# Fitting a nanobody to a FeoA-like domain

How can one binder satisfy a site that combines exposed strand backbone, nonpolar side chains and charges of both signs? That was the problem posed by the ferrous iron transporter FeoA-like domain-containing protein from Sphingomonadales.

Target sequence: MTLDLLPIDQRARIVAVDWNALVPEEARRLRALGLEEGATVSVSHRGVAGGRDPIAIAIGRMTIAVRRAHAIAMEVSPL

Starting nanobody: QLQLVESGGGLVQAGGSLRLSCTASGFTDFMGWFRQGPGKEREFVASISRDGGSTYYADSVKGRFTISRDNAKNTLYLQMNSLKSEDTAVYYCATLEDVIGVINNAEGYAYWGKGTRVTVSS

Backbone model:
């Protein structure tokens, strides 16, 4: 499943990222923040579909806001 | 260009309350409050999602501070109760502009207000 569909507060592992679907600079920022294959993440907030609200991802001690398109690029496996 | 203006700071006795406001001149995503005390680095206080559905607090303010927003007025609020001398700081309003940002760290925020001073006397 993609990260944008992960239930709120469900822990998951990123198993693949479609880096080619992302703007190169944004891909670099996501990778630098640790949002890459092998990371353990959860979703703490998600706006309504079609809204402009970001998705908030918890990773380690950080909470990271990303757009839905970034989360769609991330395949996750629930833990 | 986006402007953020804080207000509501002042002098208050320990145990007292203040309500800070921040008015944005345009669209804002996640918004947050940060503070910088004398001789300290700027630290995270609280943040809130655009729709108000998720709030995040630093441990030092949990249970005492409440973040809220009124998107019709483009205004962010911080209700500060049970104030302590260690809450003395310049309080900054901030917002993400970028599509990717850490919401509980100052580096994640692109736009900042000039701050409003809060002094808590014992």
């Amino acid at each position: 499943m993609t990260l944008d569909l992960l239930p709120i507060d469900q822990r998951a592992r990123i198993v693949a990222v479609d880096w080619n679907a992302l703007v190169p600079e944004e891909a670099r920022r996501l990778r630098a923040l640790g949002l890459e294959e092998g990371a353990t993440v959860s979703v703490s907030h998600r706006g309504v579909a079609g809204g402009r609200d970001p998705i908030a991802i918890a990773i380690g001690r950080m909470t990271i806001a990303v757009r839905r398109a970034h989360a769609i690029a991330m395949e996750v496996s629930p833990l | 260009q986006l402007q953020l203006v804080e207000s509501g700071g002042g002098l208050v006795q320990a145990g007292g309350s203040l309500r800070l406001s921040c008015t944005a001149s345009g669209f804002t995503d996640f918004m947050g409050w940060f503070r910088q005390g004398p001789g300290k680095e700027r630290e995270f206080v609280a943040s809130i999602s655009r729709d108000g559905g998720s709030t995040y607090y630093a441990d030092s303010v949990k249970g005492r501070f409440t973040i809220s927003r009124d998107n019709a007025k483009n205004t962010l609020y911080l209700q500060m109760n049970s104030l302590k001398s260690e809450d003395t700081a310049v309080y900054y309003c901030a917002t993400l502009e970028d599509v990717i940002g850490v919401i509980n760290n100052a580096e994640g925020y692109a736009y900042w207000g000039k701050g409003t001073r809060v002094t808590v006397s014992s």

The structures were modeled, and every effect on binding is a prediction, not a measurement. Numbering runs sequentially along each chain, without an antibody scheme, and residues belong to the nanobody unless marked as the target's. Each step modified the incumbent, the best design up to that point.

## The loops and the target's strands

In step 1, F to N at position 30 and D to E at position 98 weakened predicted binding. F30 had rested against target P54 and A65, while D98 formed a salt bridge with target R29. Losing the nonpolar ring may have mattered, but the variant could not be placed reliably, and neither replacement was isolated.

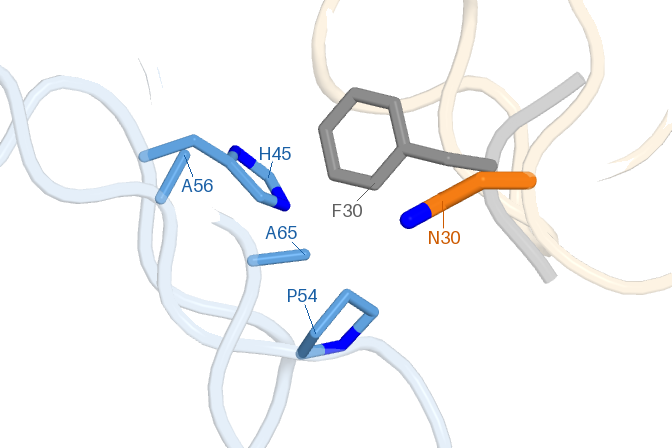
F to N at position 30, with the old side chain in gray, the new in orange, and target H45, P54, A56 and A65 in blue. Throughout, dashed lines are the polar contacts of just the one model drawn; the text counts only contacts that most of the models share.

Step 2 combined S to R at position 49, Y to H at position 56 and I to D at position 103, and was predicted to destabilize the complex. S49 had touched target H45, Y56 target S44 and T63, and I103 target T63 and A65. No dependable binding geometry emerged, perhaps because new charges are costly to bury.

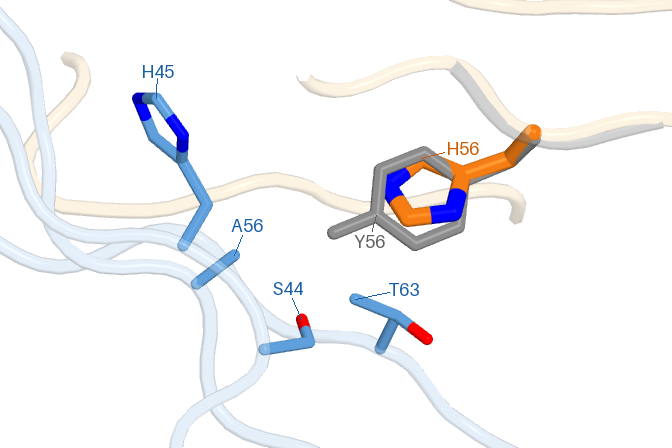
Y to H at position 56, overlaid on the earlier design's pose, near target S44, H45, A56 and T63.

Step 3, Y to F at position 56 with I to Y at position 103, gave a predicted loss. Phenylalanine lacks the hydroxyl that could bond to target S44, and tyrosine may have been too bulky beside target T63 and A65. The variant's placement was too uncertain to confirm either idea.

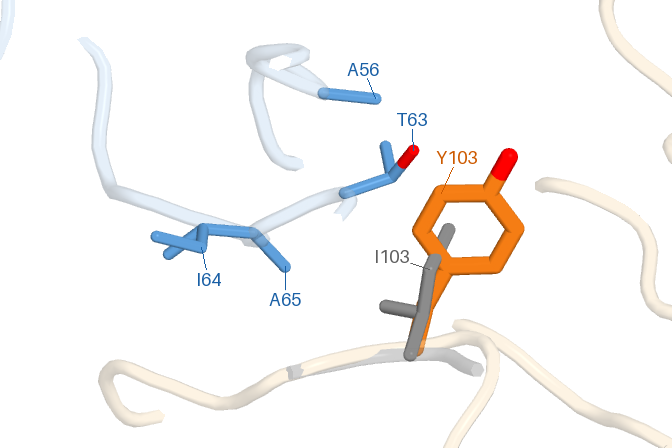
I to Y at position 103 beside target T63, I64 and A65.

In step 4, V to P at position 99 and G to A at position 101 were expected to enhance affinity, and both were kept. Residue 99 stayed against target R67 but exchanged target E26 for H70. Residue 101 retained its backbone pairing with target A65, while D51 lost a backbone hydrogen bond to target D53. Both replacements restrict backbone motion, which may have steadied the third binding loop.

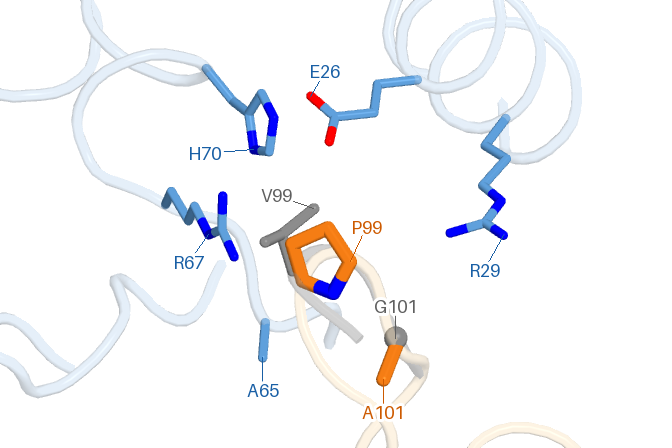
V to P at position 99 and G to A at position 101, with target E26, A65, R67 and H70.

Step 5, D to E at position 29 with Y to M at position 56, left predicted binding about the same and was not adopted. D29 had sat near the similarly charged target D53, whereas E29 reached target R52 and formed a salt bridge with target R67. However, M56 gave up target S44, and V102 lost target L33. These changes may have canceled out.

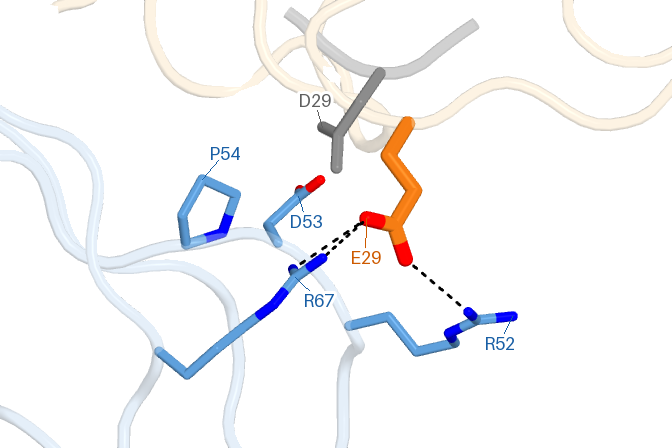
D to E at position 29 among target R52, D53, P54 and R67.

## Around target H45 and the strand edge

Step 6, S to G at position 54, was predicted to stabilize the complex and became the incumbent. Serine had touched and hydrogen-bonded to target H45. Glycine bonded to it through the backbone, and S49 and D51 gained hydrogen bonds to the same histidine. Removing the side chain may have let this loop settle around the ring.

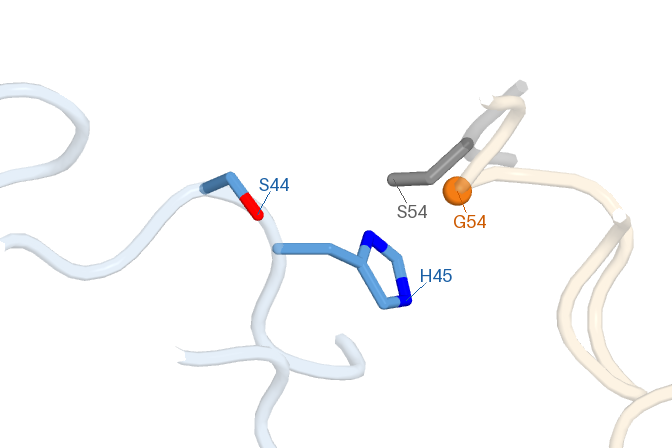
S to G at position 54 next to target S44 and H45.

In step 7, F to M at position 30 and G to R at position 54 had a negative predicted effect. R54 formed a salt bridge with target D9, but S49 and D51 lost their bonds to target H45. M30 gained a backbone bond to target D53 while leaving target A65. The new contacts apparently did not repay what was displaced.

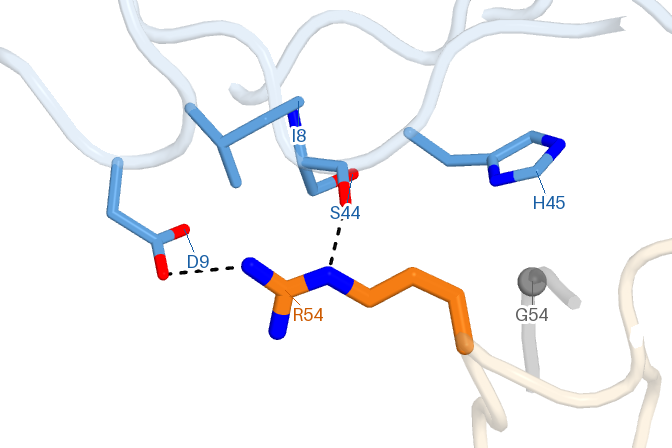
G to R at position 54 with target I8, D9, S44 and H45.

Step 8, A to I at position 101, produced a large predicted loss. A101 had paired with the backbone of target A65, and the variant found no convincing placement. Such pairing holds two chains close together, probably leaving too little room for a branched side chain here.

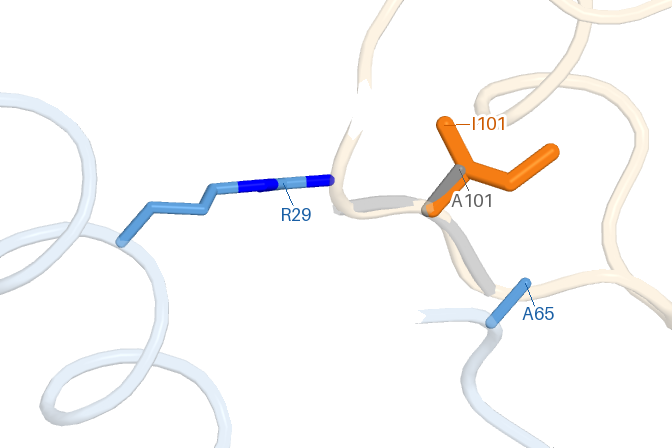
A to I at position 101 near target R29 and A65.

Step 9, D to K at position 51, was expected to reduce affinity. D51 had lain near the negative target D53, but it also hydrogen-bonded to target H45. Lysine only grazed target V48 and D53, and the bonds from S49 to target H45 and Y56 to target S44 disappeared. That polar network seemed worth more than relief from charge repulsion.

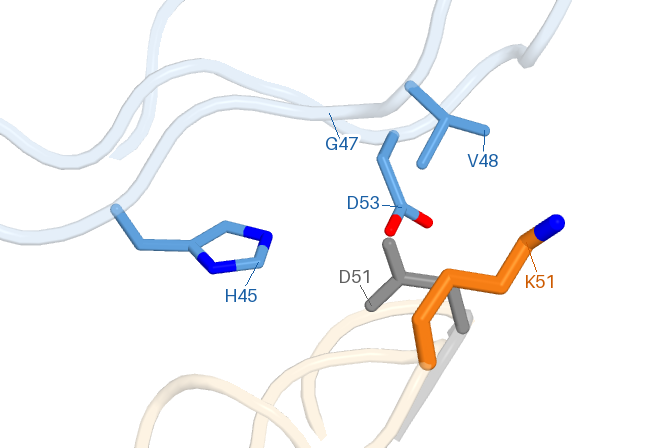
D to K at position 51 with target H45, V48 and D53.

Step 10 brought S to R at position 49, D to W at position 98 and A to N at position 101, and predicted binding was far weaker. Residue 49 left target H45 for target P54, and D51 also lost its bond to the histidine. Residue 98 had no stable contact before or after, and N101 kept the backbone pairing. Disruption around target H45 was a plausible cause, though not an isolated one.

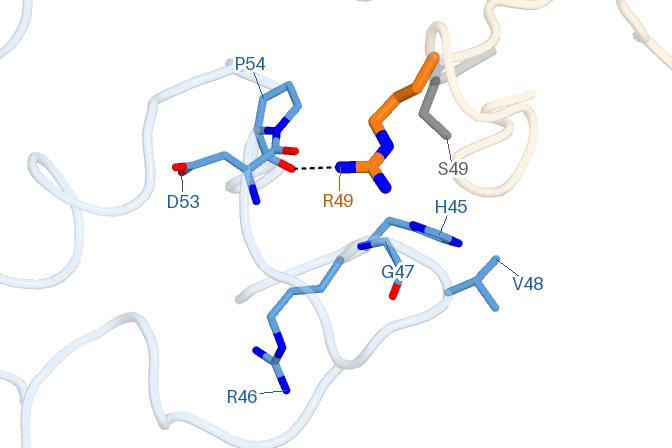
S to R at position 49 near target H45, D53 and P54.

## The third loop and the rim of the site

Step 11, N to L at position 104, was predicted to destabilize the complex. Asparagine had hydrogen-bonded to the backbone of target R61 and T63 and touched target M62. Leucine merely leaned on target T63, and V102 slipped away from target M62. A bulky nonpolar group may have disturbed the neighboring fit.

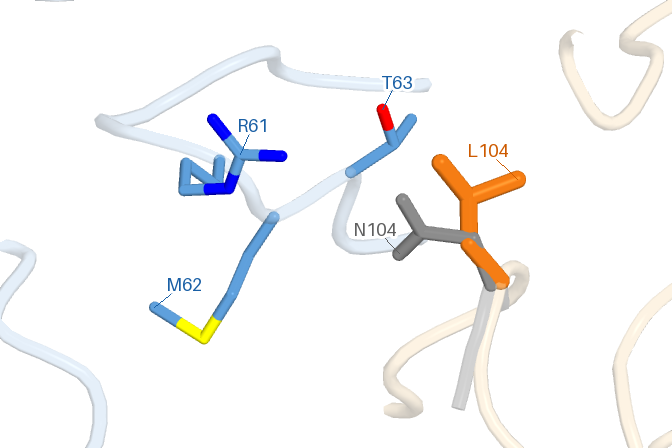
N to L at position 104 beside target R61, M62 and T63.

In step 12, F to L at position 30, Y to F at position 56 and I to F at position 100 gave a predicted loss. L30 no longer held target P54 and A65, and F56 touched more surface but lost the hydrogen bond to target S44. F100 kept isoleucine's neighbors in the target helices and added target V66. Broader aromatic contact apparently did not compensate.

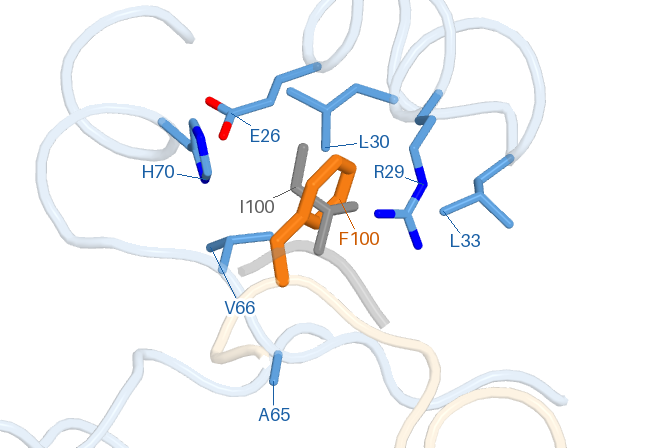
I to F at position 100 among target E26, R29, L30, V66 and H70.

Step 13 joined R to G at position 50, P to V at position 99 and N to S at position 104 for a large predicted gain, and all were carried forward. R50 had only brushed target D53, whereas G50 made a backbone hydrogen bond to it. V99 added target E26 and H70 to its contact with target R67. S104 had no lasting contact, so asparagine's bonds were dispensable in this combination. No single replacement could be credited.

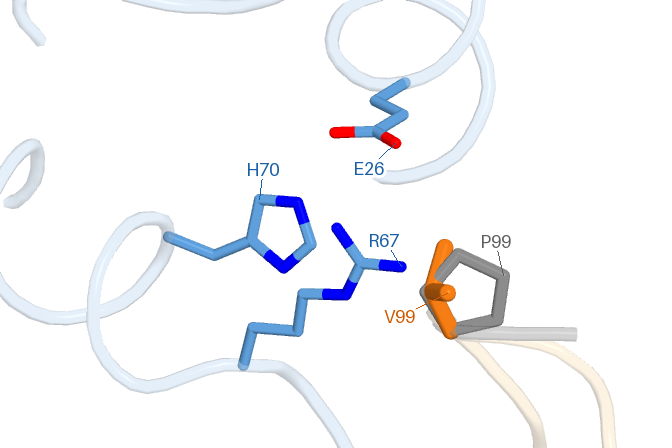
P to V at position 99 with target E26, R67 and H70.

Step 14, G to T at position 54, had an essentially neutral predicted effect, so glycine stayed. Threonine touched and hydrogen-bonded to target H45, while S49 and D51 lost their bonds to it. One way of holding the histidine seemed to substitute for another.

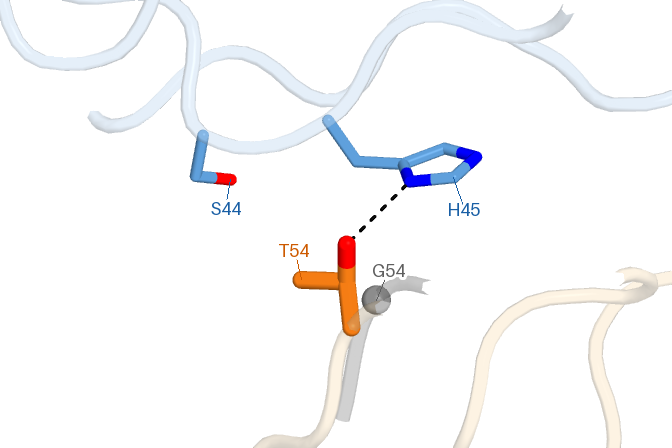
G to T at position 54 next to target S44 and H45.

In step 15, D to N at position 29 and V to P at position 99 strengthened predicted binding, making a new incumbent. Neutral N29 only skimmed target R52 and D53, but it removed a negative charge near the latter. Proline kept target R67 and gave up target E26 and H70. Reduced repulsion or a stiffer loop could explain the result.

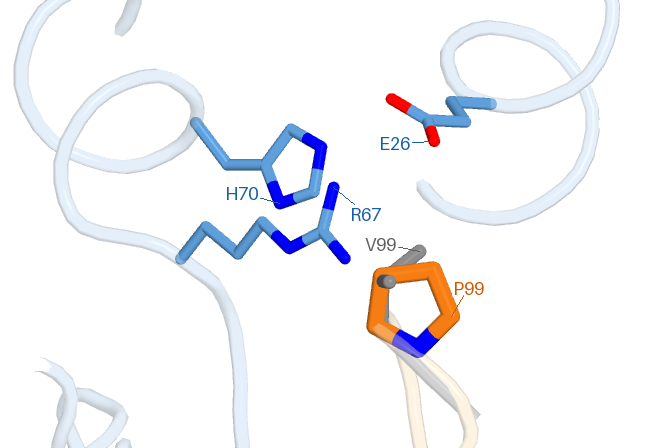
V to P at position 99 near target E26, R67 and H70.

## The target's R52 loop and adjoining strand

Step 16, F to M at position 30 with D to N at position 98, left expected affinity about level, and the incumbent stood. Methionine preserved the contact with target P54. N98 lost the salt bridge to target R29, but E107 formed one instead, which may have masked the cost.

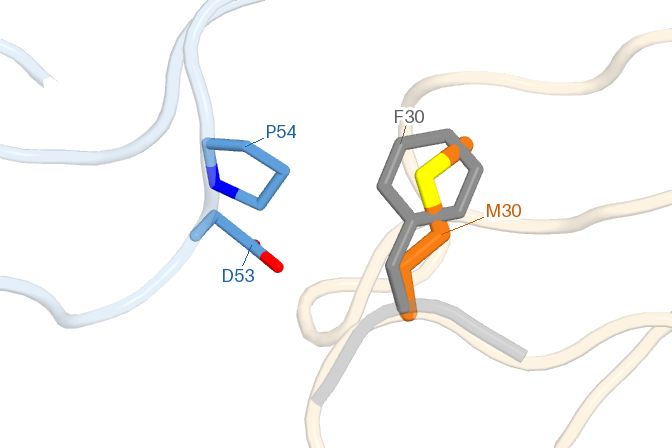
F to M at position 30 beside target D53 and P54.

Step 17, N to E at position 29, made no appreciable difference to predicted binding and was not kept. The longer side chain lay against target R52 and D53, where attraction and repulsion may have balanced.

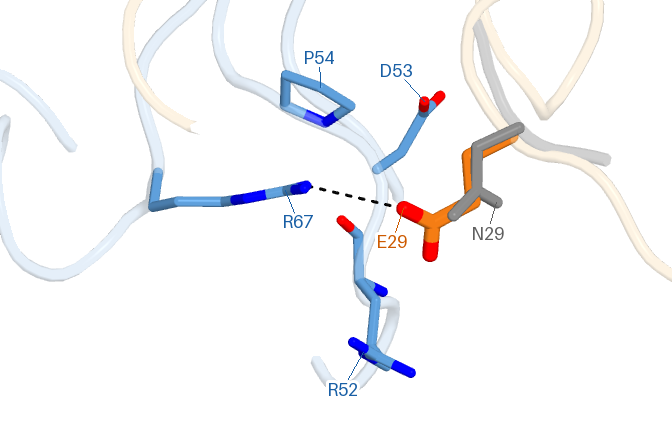
N to E at position 29 with target R52, D53, P54 and R67.

In step 18, S to R at position 49 and G to Y at position 54 were expected to reduce affinity sharply. Both small residues had hydrogen-bonded to target H45, and the variant could not be positioned with confidence. Crowding around the histidine was a plausible reason.

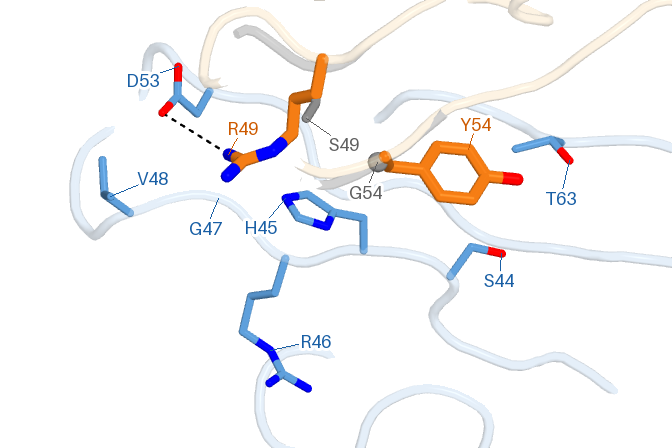
S to R at position 49 and G to Y at position 54, near target S44, H45, V48 and D53.

## What this target wants from a binder

The best design came from step 15, with predicted binding far stronger than at the start. It differed from the starting nanobody in carrying N29, G50, G54, P99, A101 and S104.

Final nanobody: QLQLVESGGGLVQAGGSLRLSCTASGFTNFMGWFRQGPGKEREFVASISGDGGGTYYADSVKGRFTISRDNAKNTLYLQMNSLKSEDTAVYYCATLEDPIAVISNAEGYAYWGKGTRVTVSS

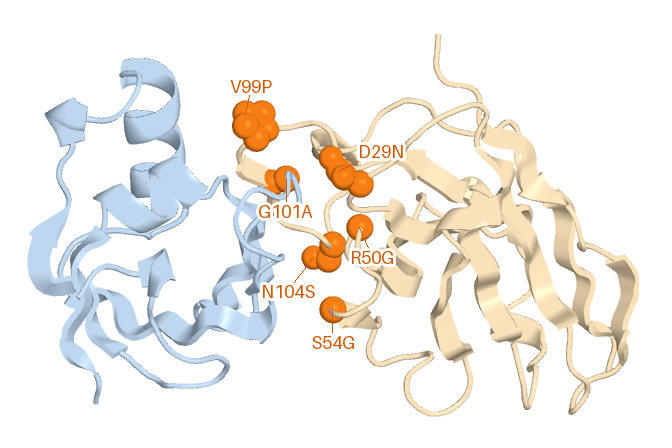
The whole final complex, with the target in pale blue, the nanobody in pale orange, and side chains that differ from the start as orange spheres.

In the confidently modeled final interface, A101 and I103 paired with the backbone of target A65 and T63. Nonpolar side chains surrounded this pairing: P99 against target R67, I100 against the target helices, V102 against target M62, and F30 against target P54. The predictions favored a small residue at position 101 and tolerated methionine at position 30 in a paired change. An acidic partner for target R29 also seemed suitable, here D98.

Around target H45, the predictions favored compact hydrogen-bonding partners, namely S49, D51 and the backbone of G54, with Y56 bonding to target S44. Threonine was also tolerated at position 54. N29, G50 and S104 were favored only as parts of combinations.

The predictions disfavored isoleucine at position 101, lysine at position 51 and leucine at position 104, each tested alone. Every combination containing arginine at position 49, a large residue at position 54, phenylalanine at position 56 or a replacement of I103 also had weaker predicted binding, although those effects were never separated.